# Shaping a minibinder for an acyl carrier protein

Our target is an acyl carrier protein from Burkholderiales.

Target sequence: MRPRLFREDQQLLALAALRVDDSICEFAREFDCRKVDTWIIRAVYEQLQMRLRHLHPAFPVRADDRLKEDLFLDDDDLEMDLVHEIEERTGRSLKDFSANPCRGKVVTVSDLVLFFQAQPKAESAT

Starting binder sequence: SPREALKEGALRVIEEGKAEIAELEAAGEDTSELRELVAQLEFLVKSVNHPDFKYIFREAQKGKKFKVFSQ

Backbone model:
């Protein structure tokens, strides 16, 4: 194991220790549930936990975590798997995001939630 | 439980870190940073079941960062 990868794992475990009492409830409180679909909040939280399950089966994610800098998810994790799983779970289409105000600005977990909130639900083209 | 999950993850990473330390030492490489990271995880494992774990761990993280002069 390279020291850099070990450092990332140690940093994530230390972060989880500081958040040992956190649950999805603490995460959800960061959003106005009248404006943000709770299904999107849950899908993002749970899919991020799935990506981190090699270290912790239920990693206590927070809304202000940076996807790359704090959670160490690379572009392949984000673009190949994560966003497509969230699209599938939420029905929020990735087909066209040209009008999405979060386009090109997704850095944090909360940015990802709001990005999907701004996407239309998938529908038939007929 | 959250505390047992944290302990299990930490123990796995400790084992991997110790194996890497052994390889690097055999090659004559510096291991001081990696040993410090392993020590932090070992403290996590020792303290994870303490009733005040969160507070104790947070204070230990602070002390480690600012003990340059006392080491």
């Amino acid at each position: 194991m390279r020291p850099r990868l070990f450092r990332e794992d140690q940093q994530l475990l230390a972060l989880a220790a500081l958040r040992v009492d956190d649950s999805i409830c603490e995460f959800a409180r960061e959003f106005d549930c009248r404006k943000v679909d709770t299904w999107i909040i849950r899908a993002v939280y749970e899919q991020l936990q799935m990506r981190l399950r090699h270290l912790h089966p239920a990693f206590p994610v927070r809304a202000d975590d940076r996807l790359k800098e704090d959670l160490f998810l690379d572009d392949d994790d984000l673009e190949m798997d994560l966003v497509h799983e969230i699209e599938e779970r939420t029905g929020r289409s990735l087909k066209d995001f040209s009008a999405n105000p979060c386009r090109g600005k997704v850095v944090t977990v909360s940015d990802l939630v709001l990005f999907f909130q701004a996407q239309p639900k998938a529908e038939s083209a007929t | 439980s959250p505390r047992e999950a944290l302990k299990e993850g930490a123990l796995r990473v400790i084992e991997e870190g110790k194996a890497e330390i052994a390889e690097l030492e055999a090659a004559g490489e510096d291991t001081s940073e990696l040993r410090e990271l392993v020590a932090q995880l070992e403290f996590l494992v020792k303290s994870v079941n303490h009733p005040d774990f969160k507070y104790i761990f947070r204070e230990a993280q602070k002390g480690k960062k600012f003990k340059v002069f006392s080491q």

Every structure here, and every gain, loss or tie, is a computational estimate rather than a measurement.

## 1. Positions 17, 38 and 57

Once the binder takes G to S at position 17, V to I at 38 and F to R at 57, its predicted interaction with the target is severely undermined. No reliable pose emerges. In the starting design, which remains our reference, F57 rests against target A14, A17 and L18, a nonpolar patch that probably suits arginine poorly.

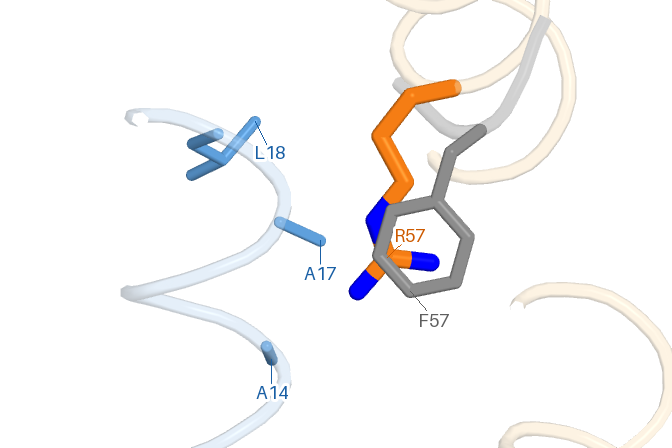
F to R at binder position 57 beside target A14, A17 and L18, with the old side chain gray, the new orange and target residues blue. These views use one predicted model apiece and draw its polar contacts as dashes; the text goes by what most predictions agree on, which may be fewer bonds.

## 2. Positions 34 and 61

With L to D at position 34 and Q to L at 61, the binder's predicted hold tightens greatly. On helix 2, D34 keeps leucine's contact with target F6 and adds salt bridges to target R4 and R7. On helix 3, L61 settles against target L18, where glutamine only grazed target A14. Either substitution could contribute, and both enter the reference.

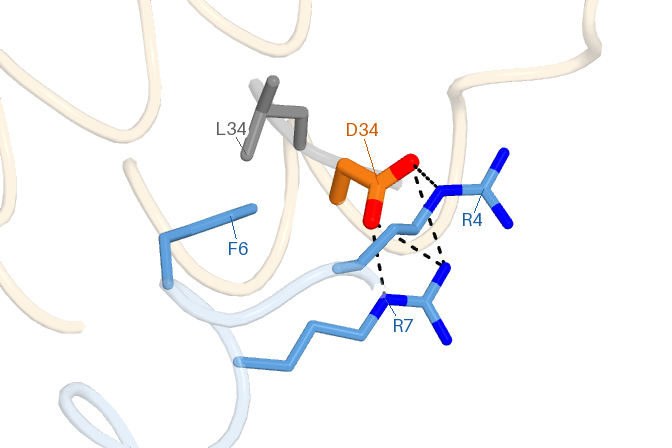
L to D at position 34, with target R4, F6 and R7.

## 3. Positions 13 and 57

For the candidate carrying V to I at position 13 and F to R at 57, predicted association is strongly disfavored relative to the reference. We get no trustworthy pose. V13 on helix 1 sits among target F6, D9 and L13, so isoleucine might crowd it, but arginine at 57 is again a suspect.

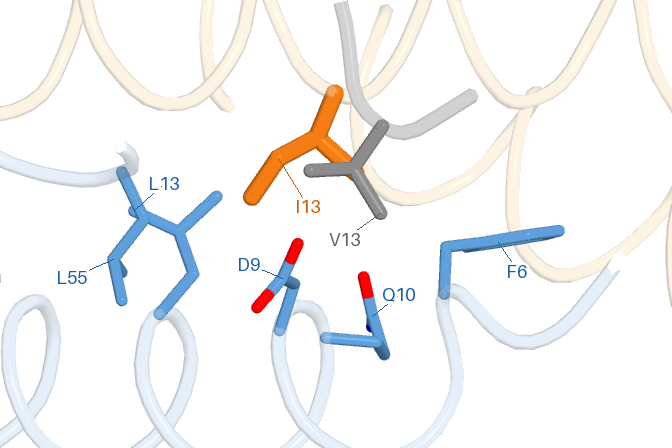
V to I at position 13, with target F6, D9 and L13.

## 4. Positions 13, 57 and 66

Bottom line on V to I at position 13, F to R at 57 and F to Y at 66: much poorer predicted binding. F66, on helix 4, has no lasting target contact, and changing it does not restore a dependable pose.

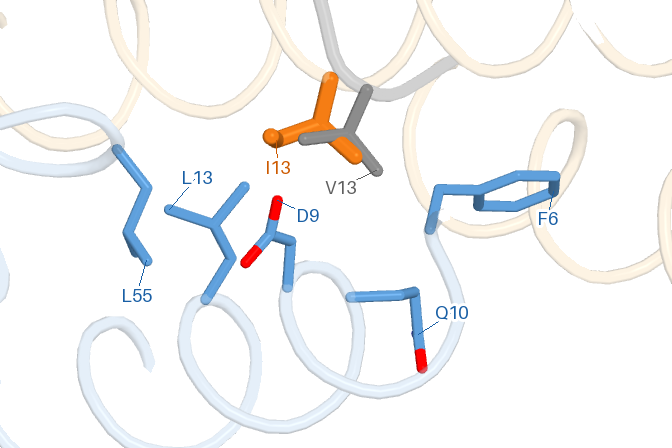
V to I at position 13, amid target F6, D9, Q10, L13 and L55.

## 5. Positions 9, 34 and 53

The variant with G to E at position 9, D to S at 34 and F to R at 53 is predicted to bind far more weakly than the reference. Its placement is uncertain. Serine cannot form salt bridges, and the other substitutions put charges near nonpolar target residues: L13 and L55 for position 9, A17 for 53. Any could matter.

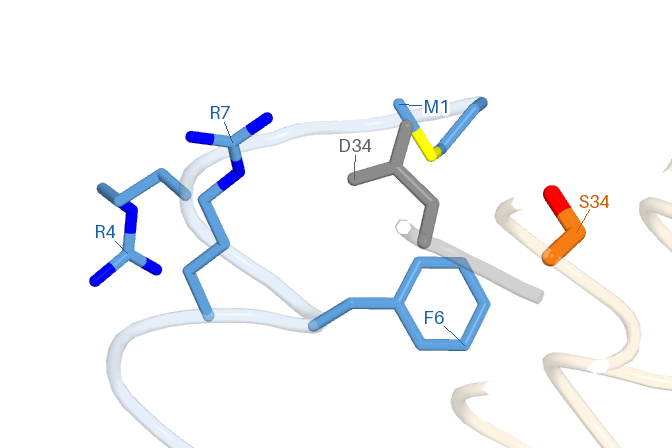
D to S at position 34, with target R4, F6 and R7.

## 6. Positions 5, 16 and 29

Once we change A to F at position 5, E to L at 16 and E to L at 29, the modelled interaction is undermined. F5 adds target H56 to alanine's contact with target P57, and L16 removes a negative charge near target D9. Neither leucine engages the target steadily, and the contacts leave the decline unexplained.

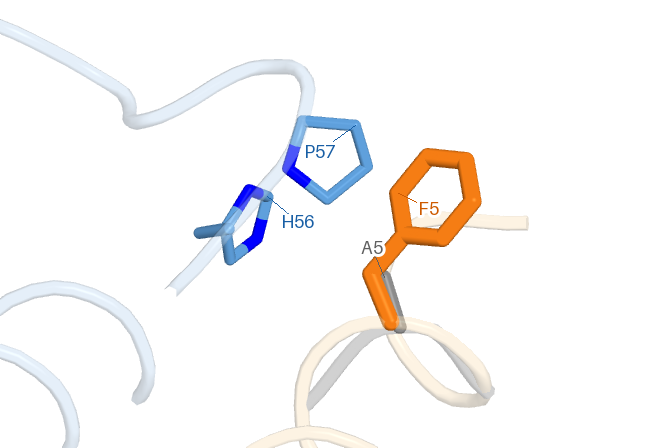
A to F at position 5, with target H56 and P57.

## 7. Positions 2, 10 and 58

With P to A at position 2, A to M at 10 and R to E at 58, the predicted hold loosens sharply. No credible pose remains. Binder R58 lay against target L18, while P2 and A10 only brushed the target; we cannot single out a cause.

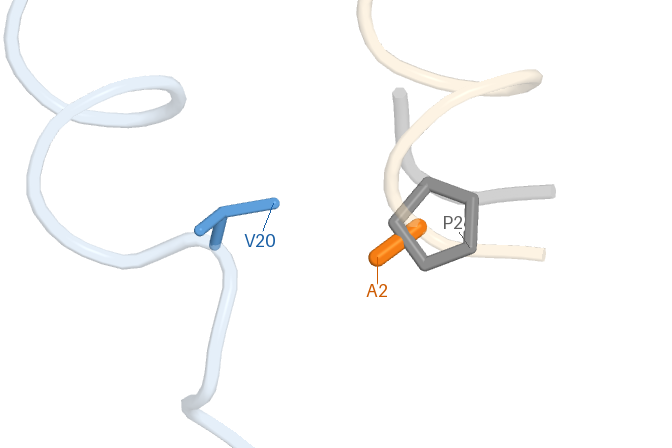
P to A at position 2, with target V20.

## 8. Positions 3, 12 and 53

For the binder carrying R to F at position 3, R to L at 12 and F to V at 53, computed association is heavily disfavored. The pose is again unresolved. Both arginines touched the target only lightly, whereas valine may be too short to replace F53 against target A17.

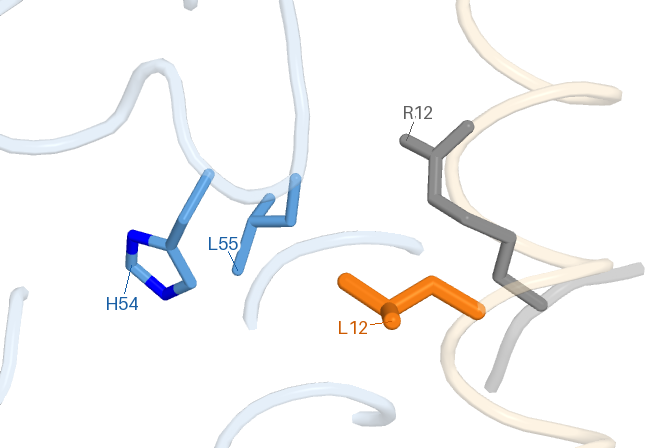
R to L at position 12, with target H54 and L55.

## 9. Positions 16, 37 and 54

Bottom line on E to R at position 16, L to A at 37 and K to Q at 54: improved predicted binding. R16 turns a likely repulsion from target D9 into a salt bridge and leans on target F6. The smaller A37 still meets target F6 and Q10. Q54 trades a salt bridge with target D21 for a hydrogen bond to the backbone of target L18. All three join the reference, their separate shares unknown.

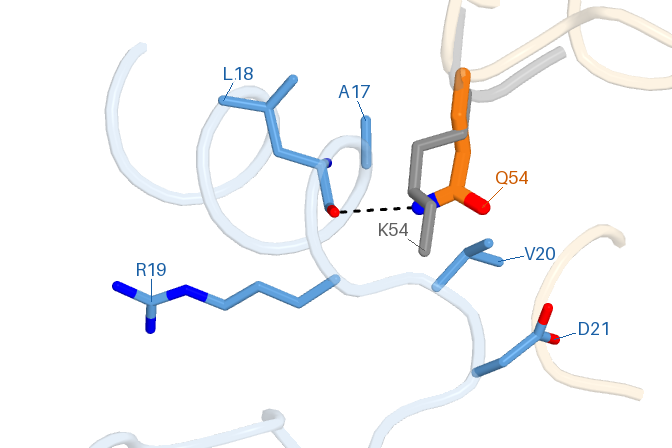
K to Q at position 54, with target L18, V20 and D21.

## 10. Positions 34, 37 and 40

The candidate with D to Y at position 34, A to G at 37 and Q to A at 40 is a far weaker binder in the prediction. Y34 keeps target F6 but loses both salt bridges, G37 scarcely reaches the target, and A40 gives up the hydrogen bond to target Q10. Glycine may also destabilize helix 2. The reference stands.

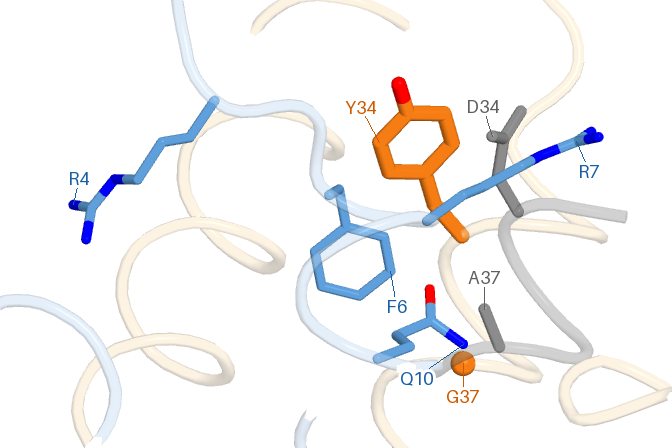
D to Y at position 34 and A to G at 37, with target R4, F6, R7 and Q10.

## 11. Positions 6, 20 and 61

Once L to F at position 6, E to Q at 20 and L to T at 61 are made, the predicted interaction is badly undermined. The binder shifts, perhaps to accommodate its new ring, which gains target L13 but loses target V20. Q20 only skims target F6, and the small, polar T61 lets go of target L18.

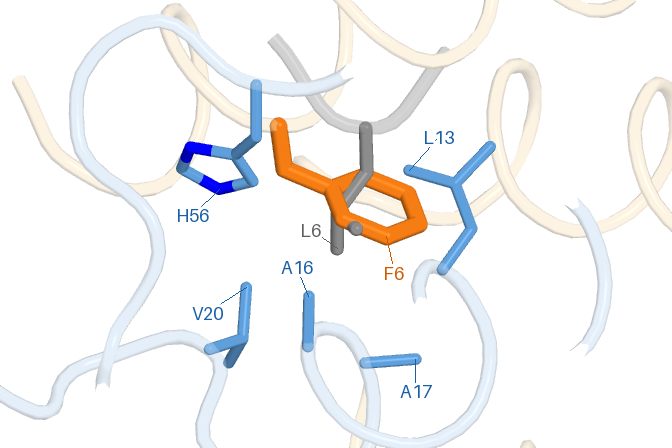
L to F at position 6, with target L13, A16, A17 and V20.

## 12. Positions 2 and 24

With P to L at position 2 and L to Q at 24, the computed hold loosens. Leucine merely brushes target V20, where proline sat snugly, and Q24 loses a faint contact with target R4. Binder R16 and E20 also leave target F6, suggesting that helix 1 sits less well.

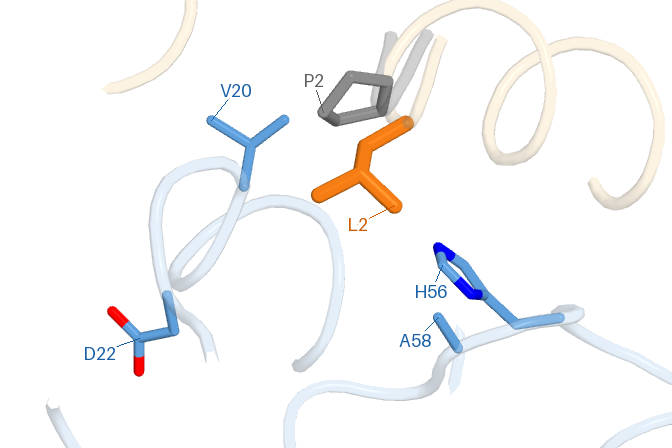
P to L at position 2, with target V20, D22, H56 and A58.

## 13. Positions 20, 24 and 38

For the binder carrying E to P at position 20, L to N at 24 and V to Q at 38, predicted association is strongly disfavored. Q38 still meets target F6, but P20 does not, and N24 only grazes target R2 and P3. Proline lacks a backbone NH and may distort helix 1.

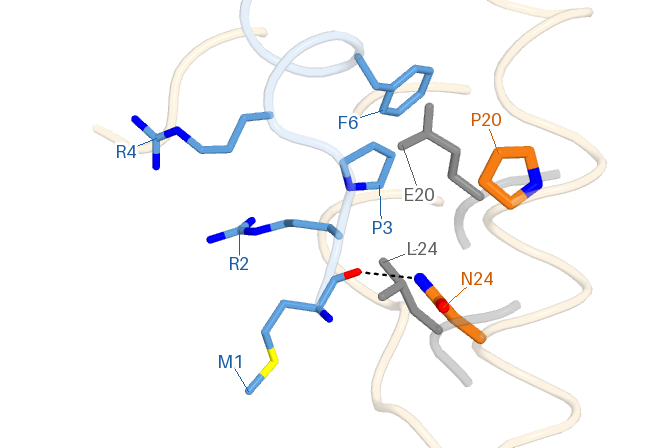
E to P at position 20 and L to N at 24, with target R2, P3, R4 and F6.

## 14. Positions 34 and 38

Bottom line on D to E at position 34 and V to A at 38: far poorer predicted binding. Glutamate keeps the charge but forms neither salt bridge. A38 hardly reaches target F6, and binder R16 and E20 lose that ring too, so looser packing around it is a plausible cause.

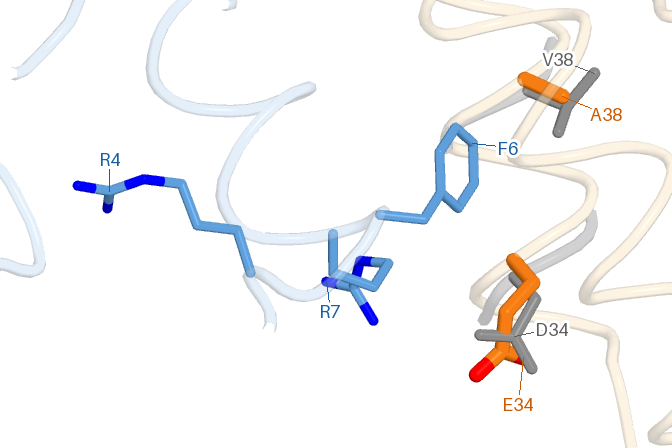
D to E at position 34 and V to A at 38, with target R4, F6 and R7.

## 15. Positions 9 and 44

The variant with G to A at position 9 and L to M at 44 is predicted to bind more strongly than the reference. Glancing contacts become close ones: A9 against target L13 and L55, and M44 against target L13 and A17. A methyl group and a longer, flexible chain seem to fill nonpolar gaps. We carry both forward.

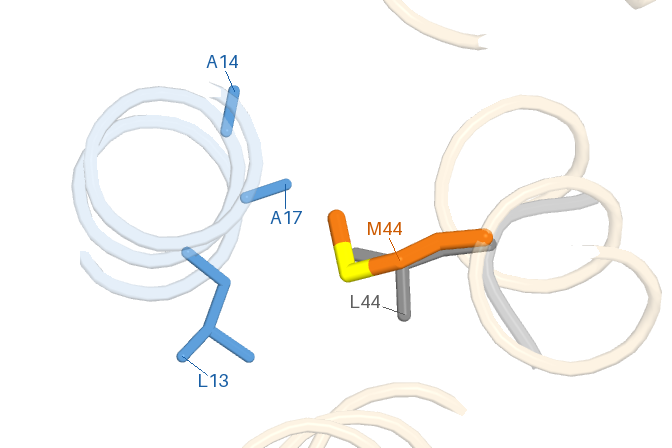
L to M at position 44, with target L13, A14 and A17.

## 16. Positions 20 and 34

Once E to Q at position 20 and D to M at 34 are made, the predicted interaction is roughly preserved. Q20 loses a hydrogen bond to the backbone of target L5, and M34 loses both salt bridges. Packing may compensate, since M34 retains target F6 and binder L41 gains it. The reference stays, but those bridges look dispensable here.

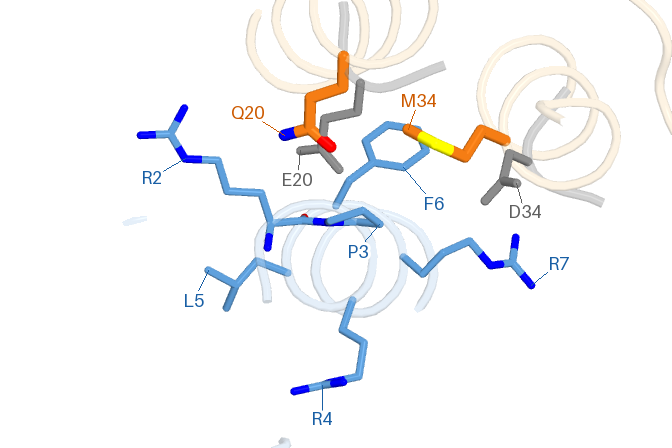
E to Q at position 20 and D to M at 34, with target R4, L5, F6 and R7.

## 17. Positions 54 and 57

With Q to D at position 54 and F to V at 57, the modelled hold loosens. D54 forfeits the hydrogen bond to target L18 and brings a negative charge near target D21. The smaller V57 keeps target A17 and L18 but misses A14. We keep neither substitution.

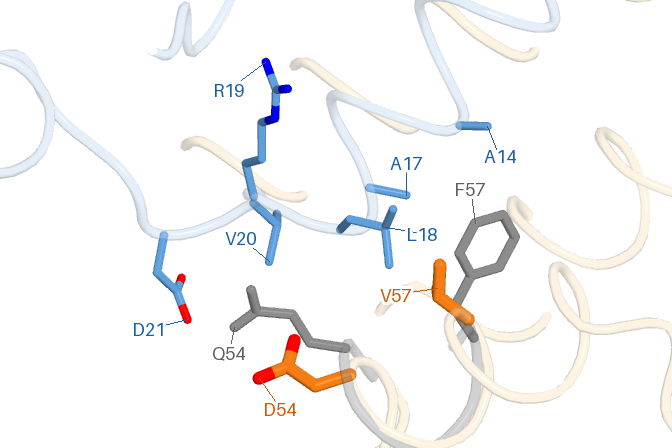
Q to D at position 54 and F to V at 57, with target A14, A17, L18 and D21.

## What this target wants

Our best design is candidate 15, predicted to bind far better than the start.

Final binder sequence: SPREALKEAALRVIERGKAEIAELEAAGEDTSEDREAVAQLEFMVKSVNHPDFQYIFREALKGKKFKVFSQ

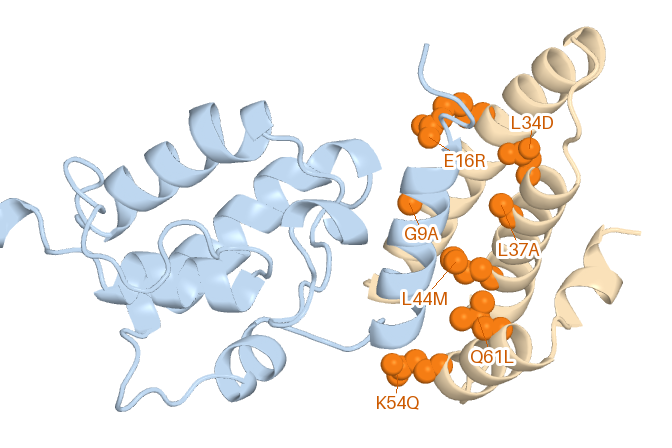
The final complex, target pale blue and binder pale orange, with side chains that differ from the start as orange spheres.

The predictions favor close packing around target F6, from binder V13, R16, E20, I21, D34, A37 and V38. Along target L13, A14, A17 and L18, they favor nonpolar binder side chains: small at 9, larger at 6, 41, 44 and 61, and aromatic at 53 and 57.

At the edges, they favor binder R16 opposite target D9, and hydrogen bonds from binder Q40 and Q54 to target Q10 and L18. Binder E33 meets target R7, and D34 bridges target R4 and R7, although methionine at 34 ties in one pairing.

They disfavor candidates with charge on the nonpolar patch, acid near target D21, proline at binder position 20, or smaller side chains at 38, 53 and 57. Because the substitutions came in groups, these preferences remain inferences.